We began with a helical minibinder of 78 residues, modelled with its first two helices lying against an HTH hxlR-type domain-containing protein.

Here is the starting binder: SEEERRERVAELKPKLFKTLKRKFSRARYPGEDPEALAQEIVKKVFDRLKEMHPQLSEENLEELYEFIKEVAEALAAQ

And here is the target: MTERKTSSTNYRNQSFLEEKCSLNELLDLVSKRWFSDVLFCIQEGNNRFKLIKDDLKYISDTILSDRLKLLERYGLITRTDFDEIPPKVEYSLTDKGEELSGLLGQMCDFSDTLMAKIDTRAKAAALNT

The predicted pose of the binder on its target:
Amino acid sequence: MTERKTSSTNYRNQSFLEEKCSLNELLDLVSKRWFSDVLFCIQEGNNRFKLIKDDLKYISDTILSDRLKLLERYGLITRTDFDEIPPKVEYSLTDKGEELSGLLGQMCDFSDTLMAKIDTRAKAAALNT
Amino acid sequence: SEEERRERVAELKPKLFKTLKRKFSRARYPGEDPEALAQEIVKKVFDRLKEMHPQLSEENLEELYEFIKEVAEALAAQ
């Protein structure tokens, strides 16, 4: 019941929580709906809000805005406001954004291989019935 | 320079293929016309290619357009 009110014990507990597995935090981030889609979309040259919106079709303005802010917060994209009339804002991947895009692409490649292996086993099982 | 053009095209084709796969995977659905979808995707991908790579020669652009179209038609048929 008592934490003993020792600051060192309380500090260790907080430090442990702050050092939690960063992989889990990354997985939570990239699994948010539209997150990787927006990142890839920018990598593919859709570097303005309207271009991204048109490419993804069903994403709402609110969600797209939220995903862009999240990507910028994590340093995965940069937002450049050219201060022009009409307004011109462009998004581009940072080095970290490019690195993450590459990792996600590798995960997609691996997933394709894994799913093909599962399909082969299903075909073999069907032949036994 | 012909060799350099061929190397540039060869570098871009794998990236374009992955892009096309992602767009078709996301767009698949009951009720959408596959040919109209393919035409839309071809136009979008080619437009972005031109904007990202303004240095590409007309010959490279023609070859890449045919590649995009050929792959999109194959993916739409799946």

None of these binders was made or tested, so every structure and every effect on binding is a prediction.

The binder's first helix presented a row of positive charges to an acidic surface. Lys18 and Lys21 formed salt bridges with target Asp109 and Asp112, respectively. Thr19, Arg22 and Lys23 gathered around target Glu44, while Arg26 reached target Asp37 and Asp55. Further along, binder Glu32 and Glu40 paired with target Lys57, and Lys44, Arg48 and Met52 completed the second helix's contacts. Each variant was built on the best design so far, which I'll call the reference.

The first edit was binder Arg6 to Glu, at a spot in the first helix with no lasting target contact. Versus the reference, it was predicted to bind about equally well, and was not kept. The glutamate also stayed clear of the target, which probably explains the tolerance, although binder Lys44 lost its hydrogen bond to the backbone of target Asp54.

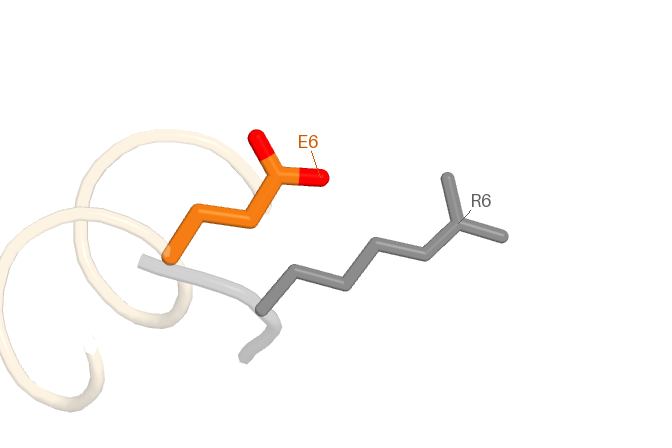
Binder Arg6 to Glu, with the old side chain gray and the new one orange; target residues are blue in these close-ups, though none is near enough here. Throughout, dashed lines are the polar contacts of just the one model drawn; the discussion ignores those that don't recur across predictions.

Next came binder Arg22 to Lys with Arg48 to Met. Arg22 had rested on target Phe40 and paired with Glu44, while Arg48 lay against the target's Gly45 and Asn46 loop. In the model, the pair seemed to hurt binding badly. No reliable placement emerged. Lysine kept the charge at 22, so arginine's shape there, the charge at 48, or both may have mattered.

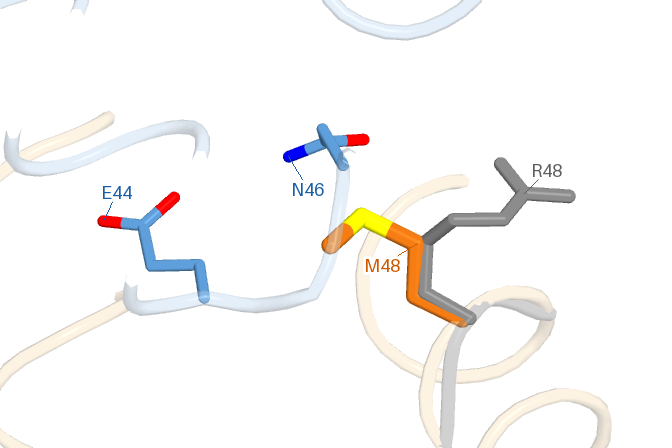
Binder Arg48 to Met beside target Glu44 and Asn46, with the old binder overlaid on the new pose.

Binder Thr19 to Asn changed a first-helix residue that leaned on target Glu44. The computed interface was likely better than the reference's, and this variant took its place. Asparagine leaned on the same glutamate. Its amide may have suited those polar surroundings, but the contacts alone did not explain the gain.

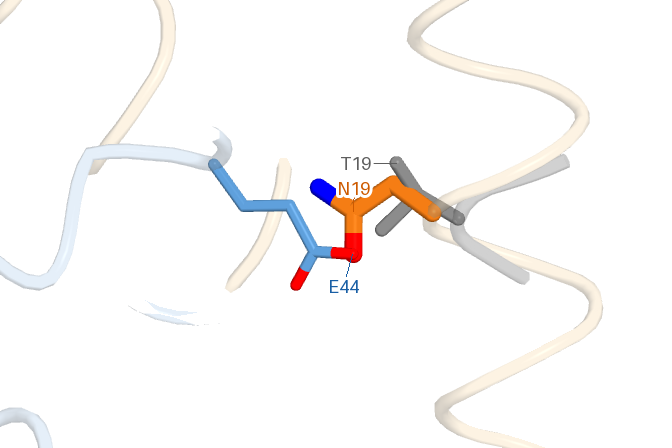
Binder Thr19 to Asn beside target Glu44.

Binder Arg22 to Phe was then paired with Arg48 to Gln. The first arginine had engaged target Phe40 and Glu44, the second now Asn46 and Leu51. Judged against the reference, these edits greatly diminished predicted binding. The binder's position became uncertain. An aromatic ring could in principle stack on target Phe40, but neither replacement could offer this acidic surface a positive charge.

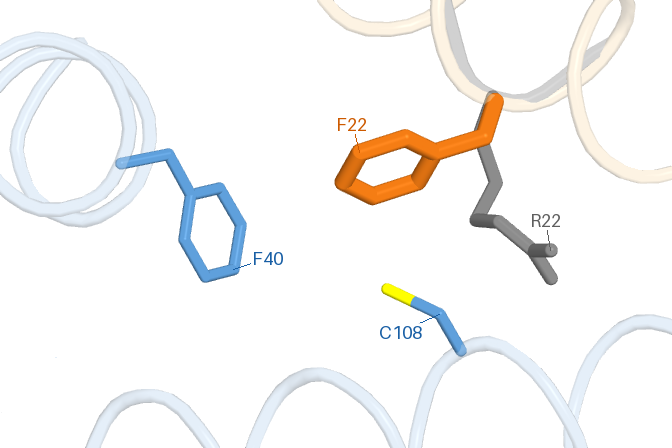
Binder Arg22 to Phe near target Phe40 and Cys108, with the old binder overlaid on the new pose.

Another variant combined binder Asn19 to Tyr with Arg26 to Ile. Asn19 had touched target Glu44, and Arg26 had lain against target Leu56 while forming a salt bridge with Asp37. For this variant, the modelled interface bound far worse. It had no dependable pose. A lost charge pair or a crowding tyrosine could each have been responsible.

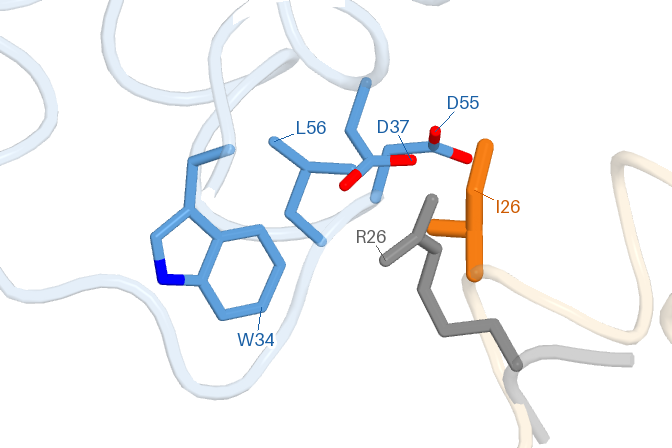
Binder Arg26 to Ile among target Trp34, Asp37, Asp55 and Leu56.

Binder Arg48 to Glu reversed the charge of the second-helix residue resting on target Asn46 and Leu51. Versus the reference, it was expected to bind far worse. The binder could not be placed with confidence. Arg48 had formed no salt bridge, but target Glu44 and Asp55 lay nearby and plausibly repelled a glutamate.

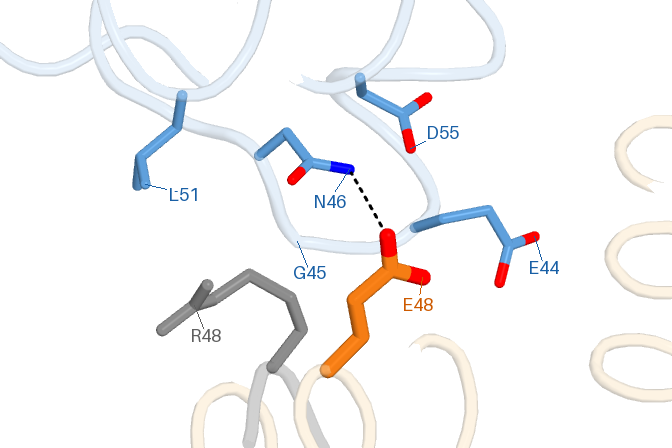
Binder Arg48 to Glu with target Glu44, Gly45, Asn46, Leu51 and Asp55.

In the binder's third helix, Asn60 to Leu and Ala74 to Arg changed two residues that had no regular hold on the target. Together they seemed not to matter for predicted binding, and the reference stood. Neither new side chain found a partner, presumably because both lay outside the binding face.

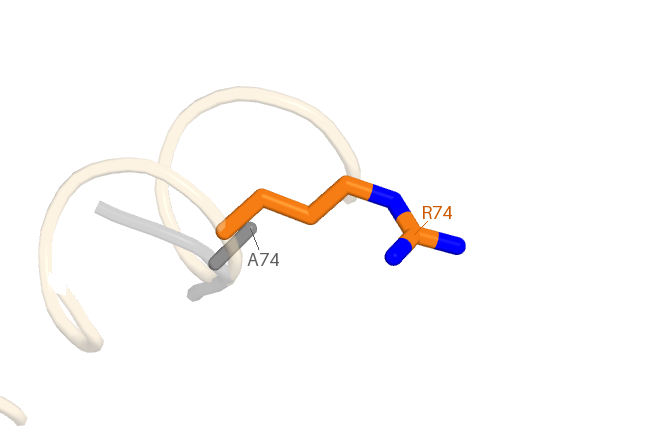
Binder Ala74 to Arg, with no target residue near enough to draw.

Binder Arg22 to Pro replaced, on its own, the arginine that touched target Phe40 and Glu44. The modelled interface was likely far worse than that of the reference. No clear docking remained. Proline removes the charge and also tends to break a helix, so the damage may have involved the backbone as well as the side chain.

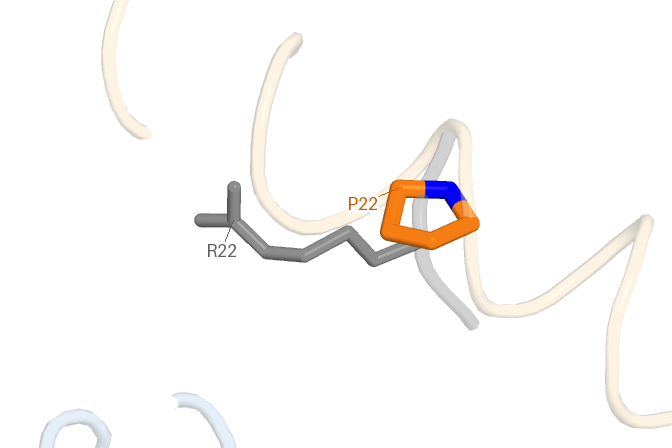
Binder Arg22 to Pro, with the old binder overlaid on the new pose and no target residue in range.

Next door, binder Lys23 to Glu altered a residue that bridged target Glu44 and Asp55. Judged against the reference, it conferred much weaker predicted binding. The pose was unreliable, as one might expect when an acid replaces the positive charge between two other acids.

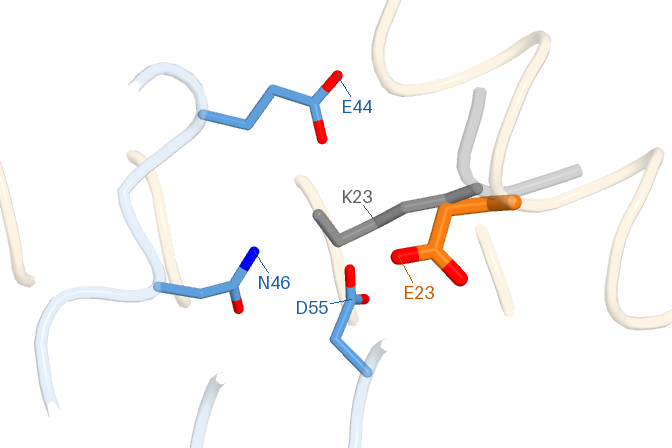
Binder Lys23 to Glu with target Glu44, Asn46 and Asp55.

Binder Asn19 to Met revisited the residue leaning on target Glu44. For the methionine variant, the interface was computed to bind worse. The contact with Glu44 persisted, so perhaps a long, greasy side chain was simply a poorer neighbour for that carboxylate than a small amide.

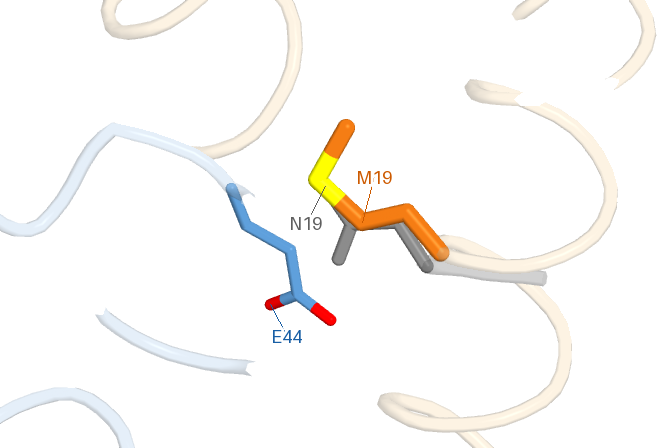
Binder Asn19 to Met beside target Glu44.

Binder Glu51 to Ala trimmed a second-helix residue that only grazed target Asn47. Versus the reference, it bound worse in the prediction. Alanine made no lasting contact. So faint a touch hardly explained the loss, though the glutamate may have been attracted to the target's own Arg48.

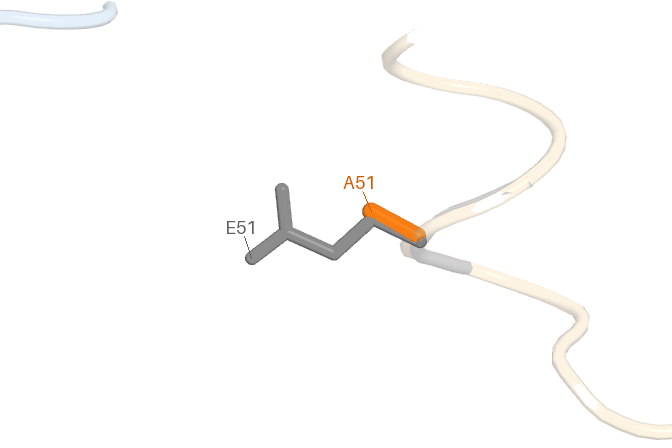
Binder Glu51 to Ala, with the old binder overlaid on the new pose and no target residue in range.

Binder Arg48 to Glu then returned alongside Glu51 to Ile. The arginine had rested on target Asn46 and Leu51, and Glu51 had brushed Asn47. The combination seemed to hurt modelled binding severely. No trustworthy pose was found. The reversal at 48 had done similar harm alone, so the isoleucine's share could not be read.

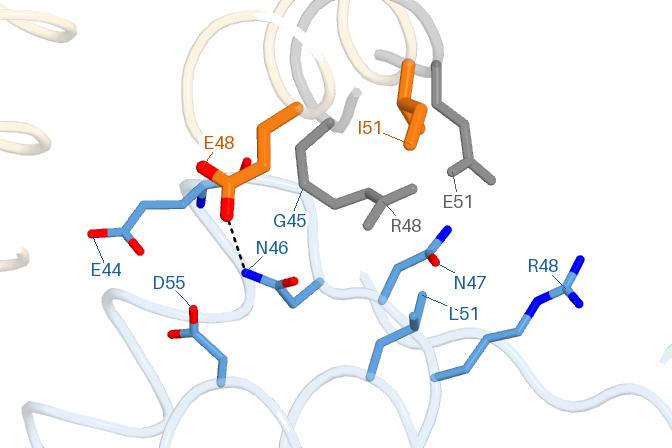
Binder Arg48 to Glu and Glu51 to Ile with target Glu44, Gly45, Asn46, Asn47, Arg48, Leu51 and Asp55.

Binder Arg8 to Leu and Pro30 to Phe sat toward opposite ends of the first helix, where neither old residue consistently touched the target. The predicted interface was likely far better than the reference's, and both edits were carried forward. Leu8 stayed clear, but Phe30 settled against target Trp34 and Tyr58. Binder Glu32 now lay against that tyrosine and hydrogen-bonded to it, and binder Arg26 gained a hydrogen bond to the backbone of target Asp55. Covering an aromatic patch with another ring was a plausible reason, though neither edit was tried alone.

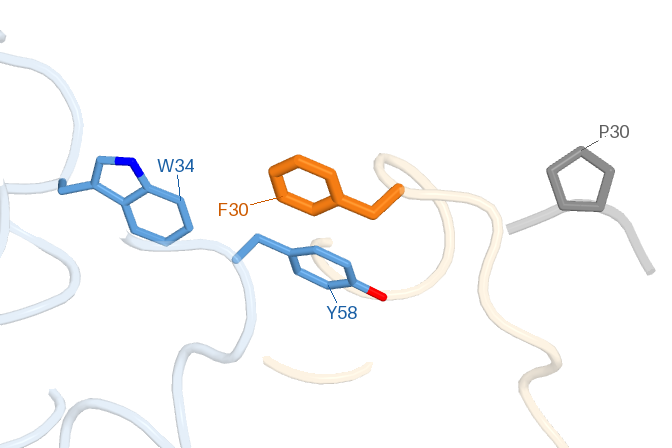
Binder Pro30 to Phe with target Trp34 and Tyr58, the old binder overlaid on the new pose.

Binder Arg22 to Asn came with Arg48 to Lys. Arg22 had still held target Phe40 and Glu44, while Arg48 spanned target Gly45, Asn46 and Leu51. Judged against the new reference, the pair sharply diminished computed binding. Asn22 merely skimmed Phe40, with no salt bridge, and Lys48 touched only Gly45, hydrogen-bonding to its backbone. Binder Arg26 lost its backbone bond to target Asp55, and binder Glu40 its pairing with target Lys57. The shorter side chains apparently loosened the wider interface.

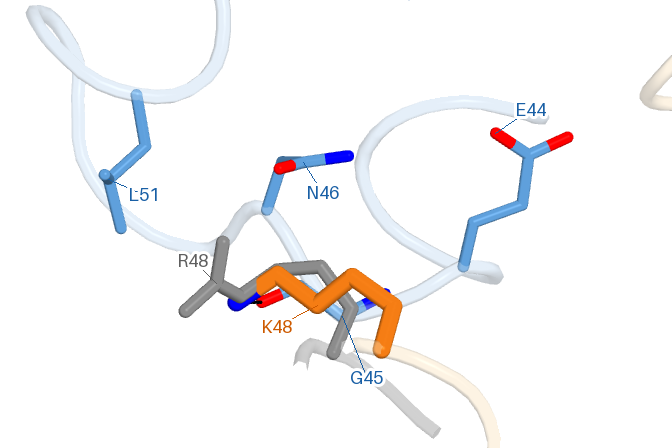
Binder Arg48 to Lys with target Glu44, Gly45, Asn46 and Leu51.

Binder Glu70 to Asp shortened a third-helix residue that just reached Thr129, at the end of the target chain. For this variant, the interface was predicted to bind much the same, and the edit was left behind. Aspartate made no steady contact, suggesting that the original touch had contributed little.

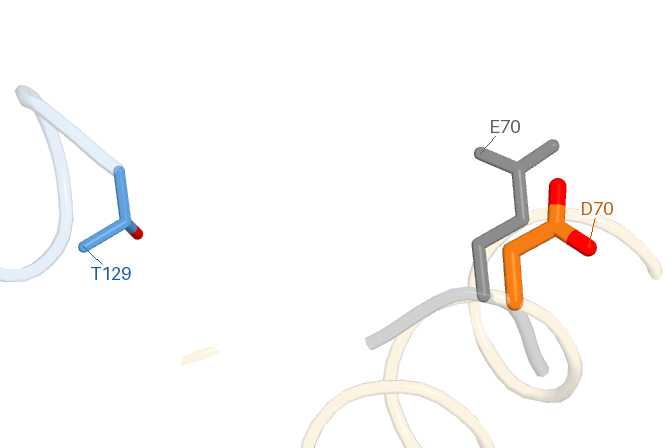
Binder Glu70 to Asp near target Thr129.

Binder Lys23 to Ile put a hydrocarbon where lysine had paired with target Glu44 and Asp55. Versus the reference, it was modelled as binding far worse. Its placement was doubtful. Since a neutral residue had now fared as badly as an acidic one, losing the lysine's two salt bridges was probably enough, even without added repulsion.

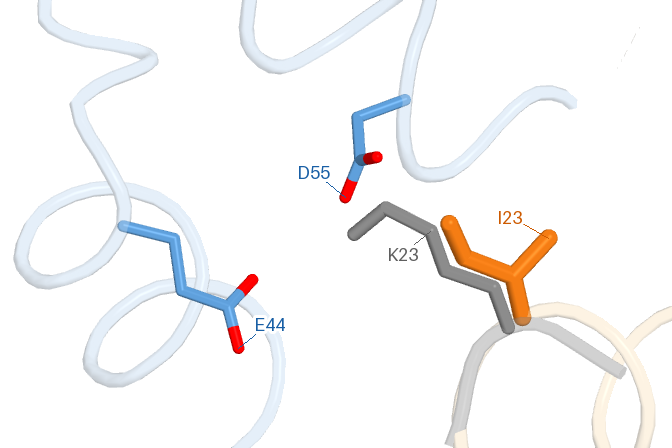
Binder Lys23 to Ile with target Glu44 and Asp55.

Binder Lys21 to Arg was combined with Glu70 to Tyr. The lysine had paired with target Asp112, and the glutamate had grazed target Thr129. These edits seemed to hurt predicted binding. Arg21 kept the salt bridge and Tyr70 rested on target Ala125, so the contacts offered no clear reason, and neither edit could be singled out.

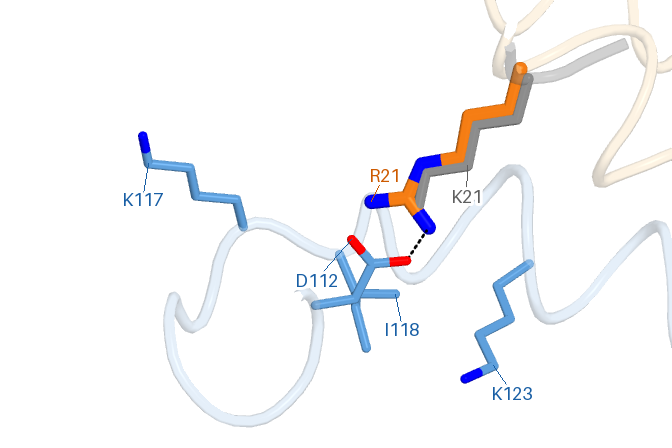
Binder Lys21 to Arg with target Asp112, Lys117, Ile118 and Lys123.

Binder Tyr29 to Arg, late in the first helix, came with Asn60 to Leu in the third. Neither old residue had a steady partner on the target. The computed interface was likely better than before, and this variant became the reference. Arg29 formed a salt bridge with target Asp37, and binder Lys44 regained its hydrogen bond to the backbone of target Asp54. Leu60 stayed off the target. That made the new charge pair an appealing explanation, though it was never isolated.

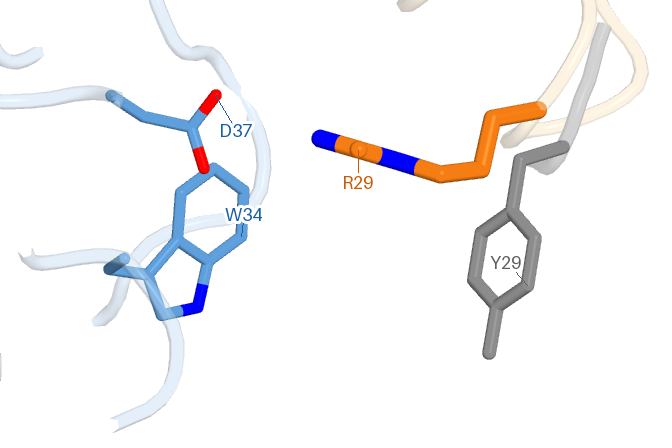
Binder Tyr29 to Arg with target Trp34 and Asp37.

Binder Asn19 to Thr restored the starting residue where asparagine touched target Glu44. Judged against the reference, it conferred weaker predicted binding, so asparagine stayed. Threonine still touched Glu44, but a salt bridge that binder Glu51 had by then formed with target Arg48 disappeared. The preference for asparagine had thus appeared in two backgrounds, although its local cause remained unclear.

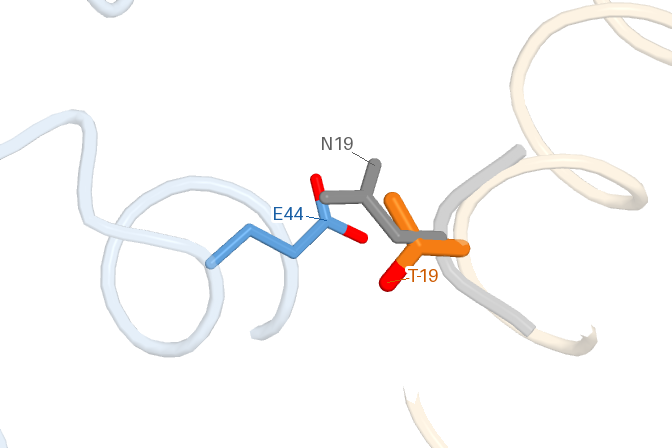
Binder Asn19 to Thr beside target Glu44.

The best design overall carried Arg8 to Leu, Thr19 to Asn, Tyr29 to Arg, Pro30 to Phe and Asn60 to Leu. It was predicted to bind far better than the start, with a confidently modelled interface.

Here is its sequence: SEEERRELVAELKPKLFKNLKRKFSRARRFGEDPEALAQEIVKKVFDRLKEMHPQLSEELLEELYEFIKEVAEALAAQ

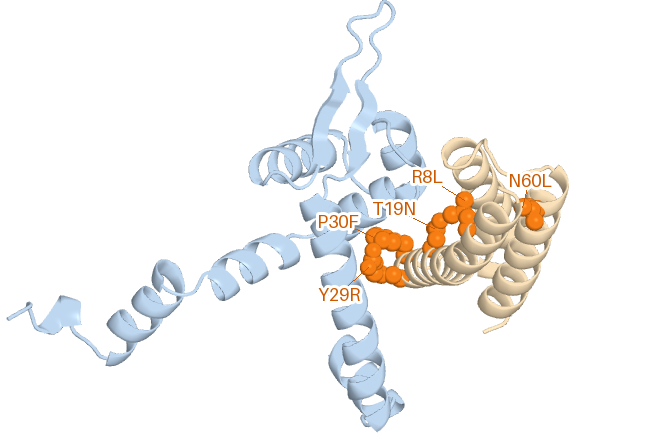
The whole final complex, with the target pale blue, the binder pale orange and the side chains that differ from the start as orange spheres.

So what did this target want? Above all, the predictions favored long, positive side chains facing its acids. That meant binder Arg22 on target Phe40 and Glu44, binder Lys23 between target Glu44 and Asp55, and binder Arg48 across target Gly45, Asn46 and Leu51. Binder Lys18, Lys21, Arg26 and Arg29 extended the pattern to target Asp109, Asp112, Asp55 and Asp37, respectively, though their separate contributions were not established.

Around that core, the favored binder had a small amide at 19, an aromatic ring at 30 against target Trp34 and Tyr58, and glutamates at 32 and 51 facing target Lys57 and Arg48. Third-helix edits showed no clear benefit of their own. The predictions argued against threonine or methionine at binder position 19, alanine at 51, and most strongly against proline at 22, an acid at 23 or 48, a hydrocarbon at 23, or giving up the arginines at 22 and 48 together.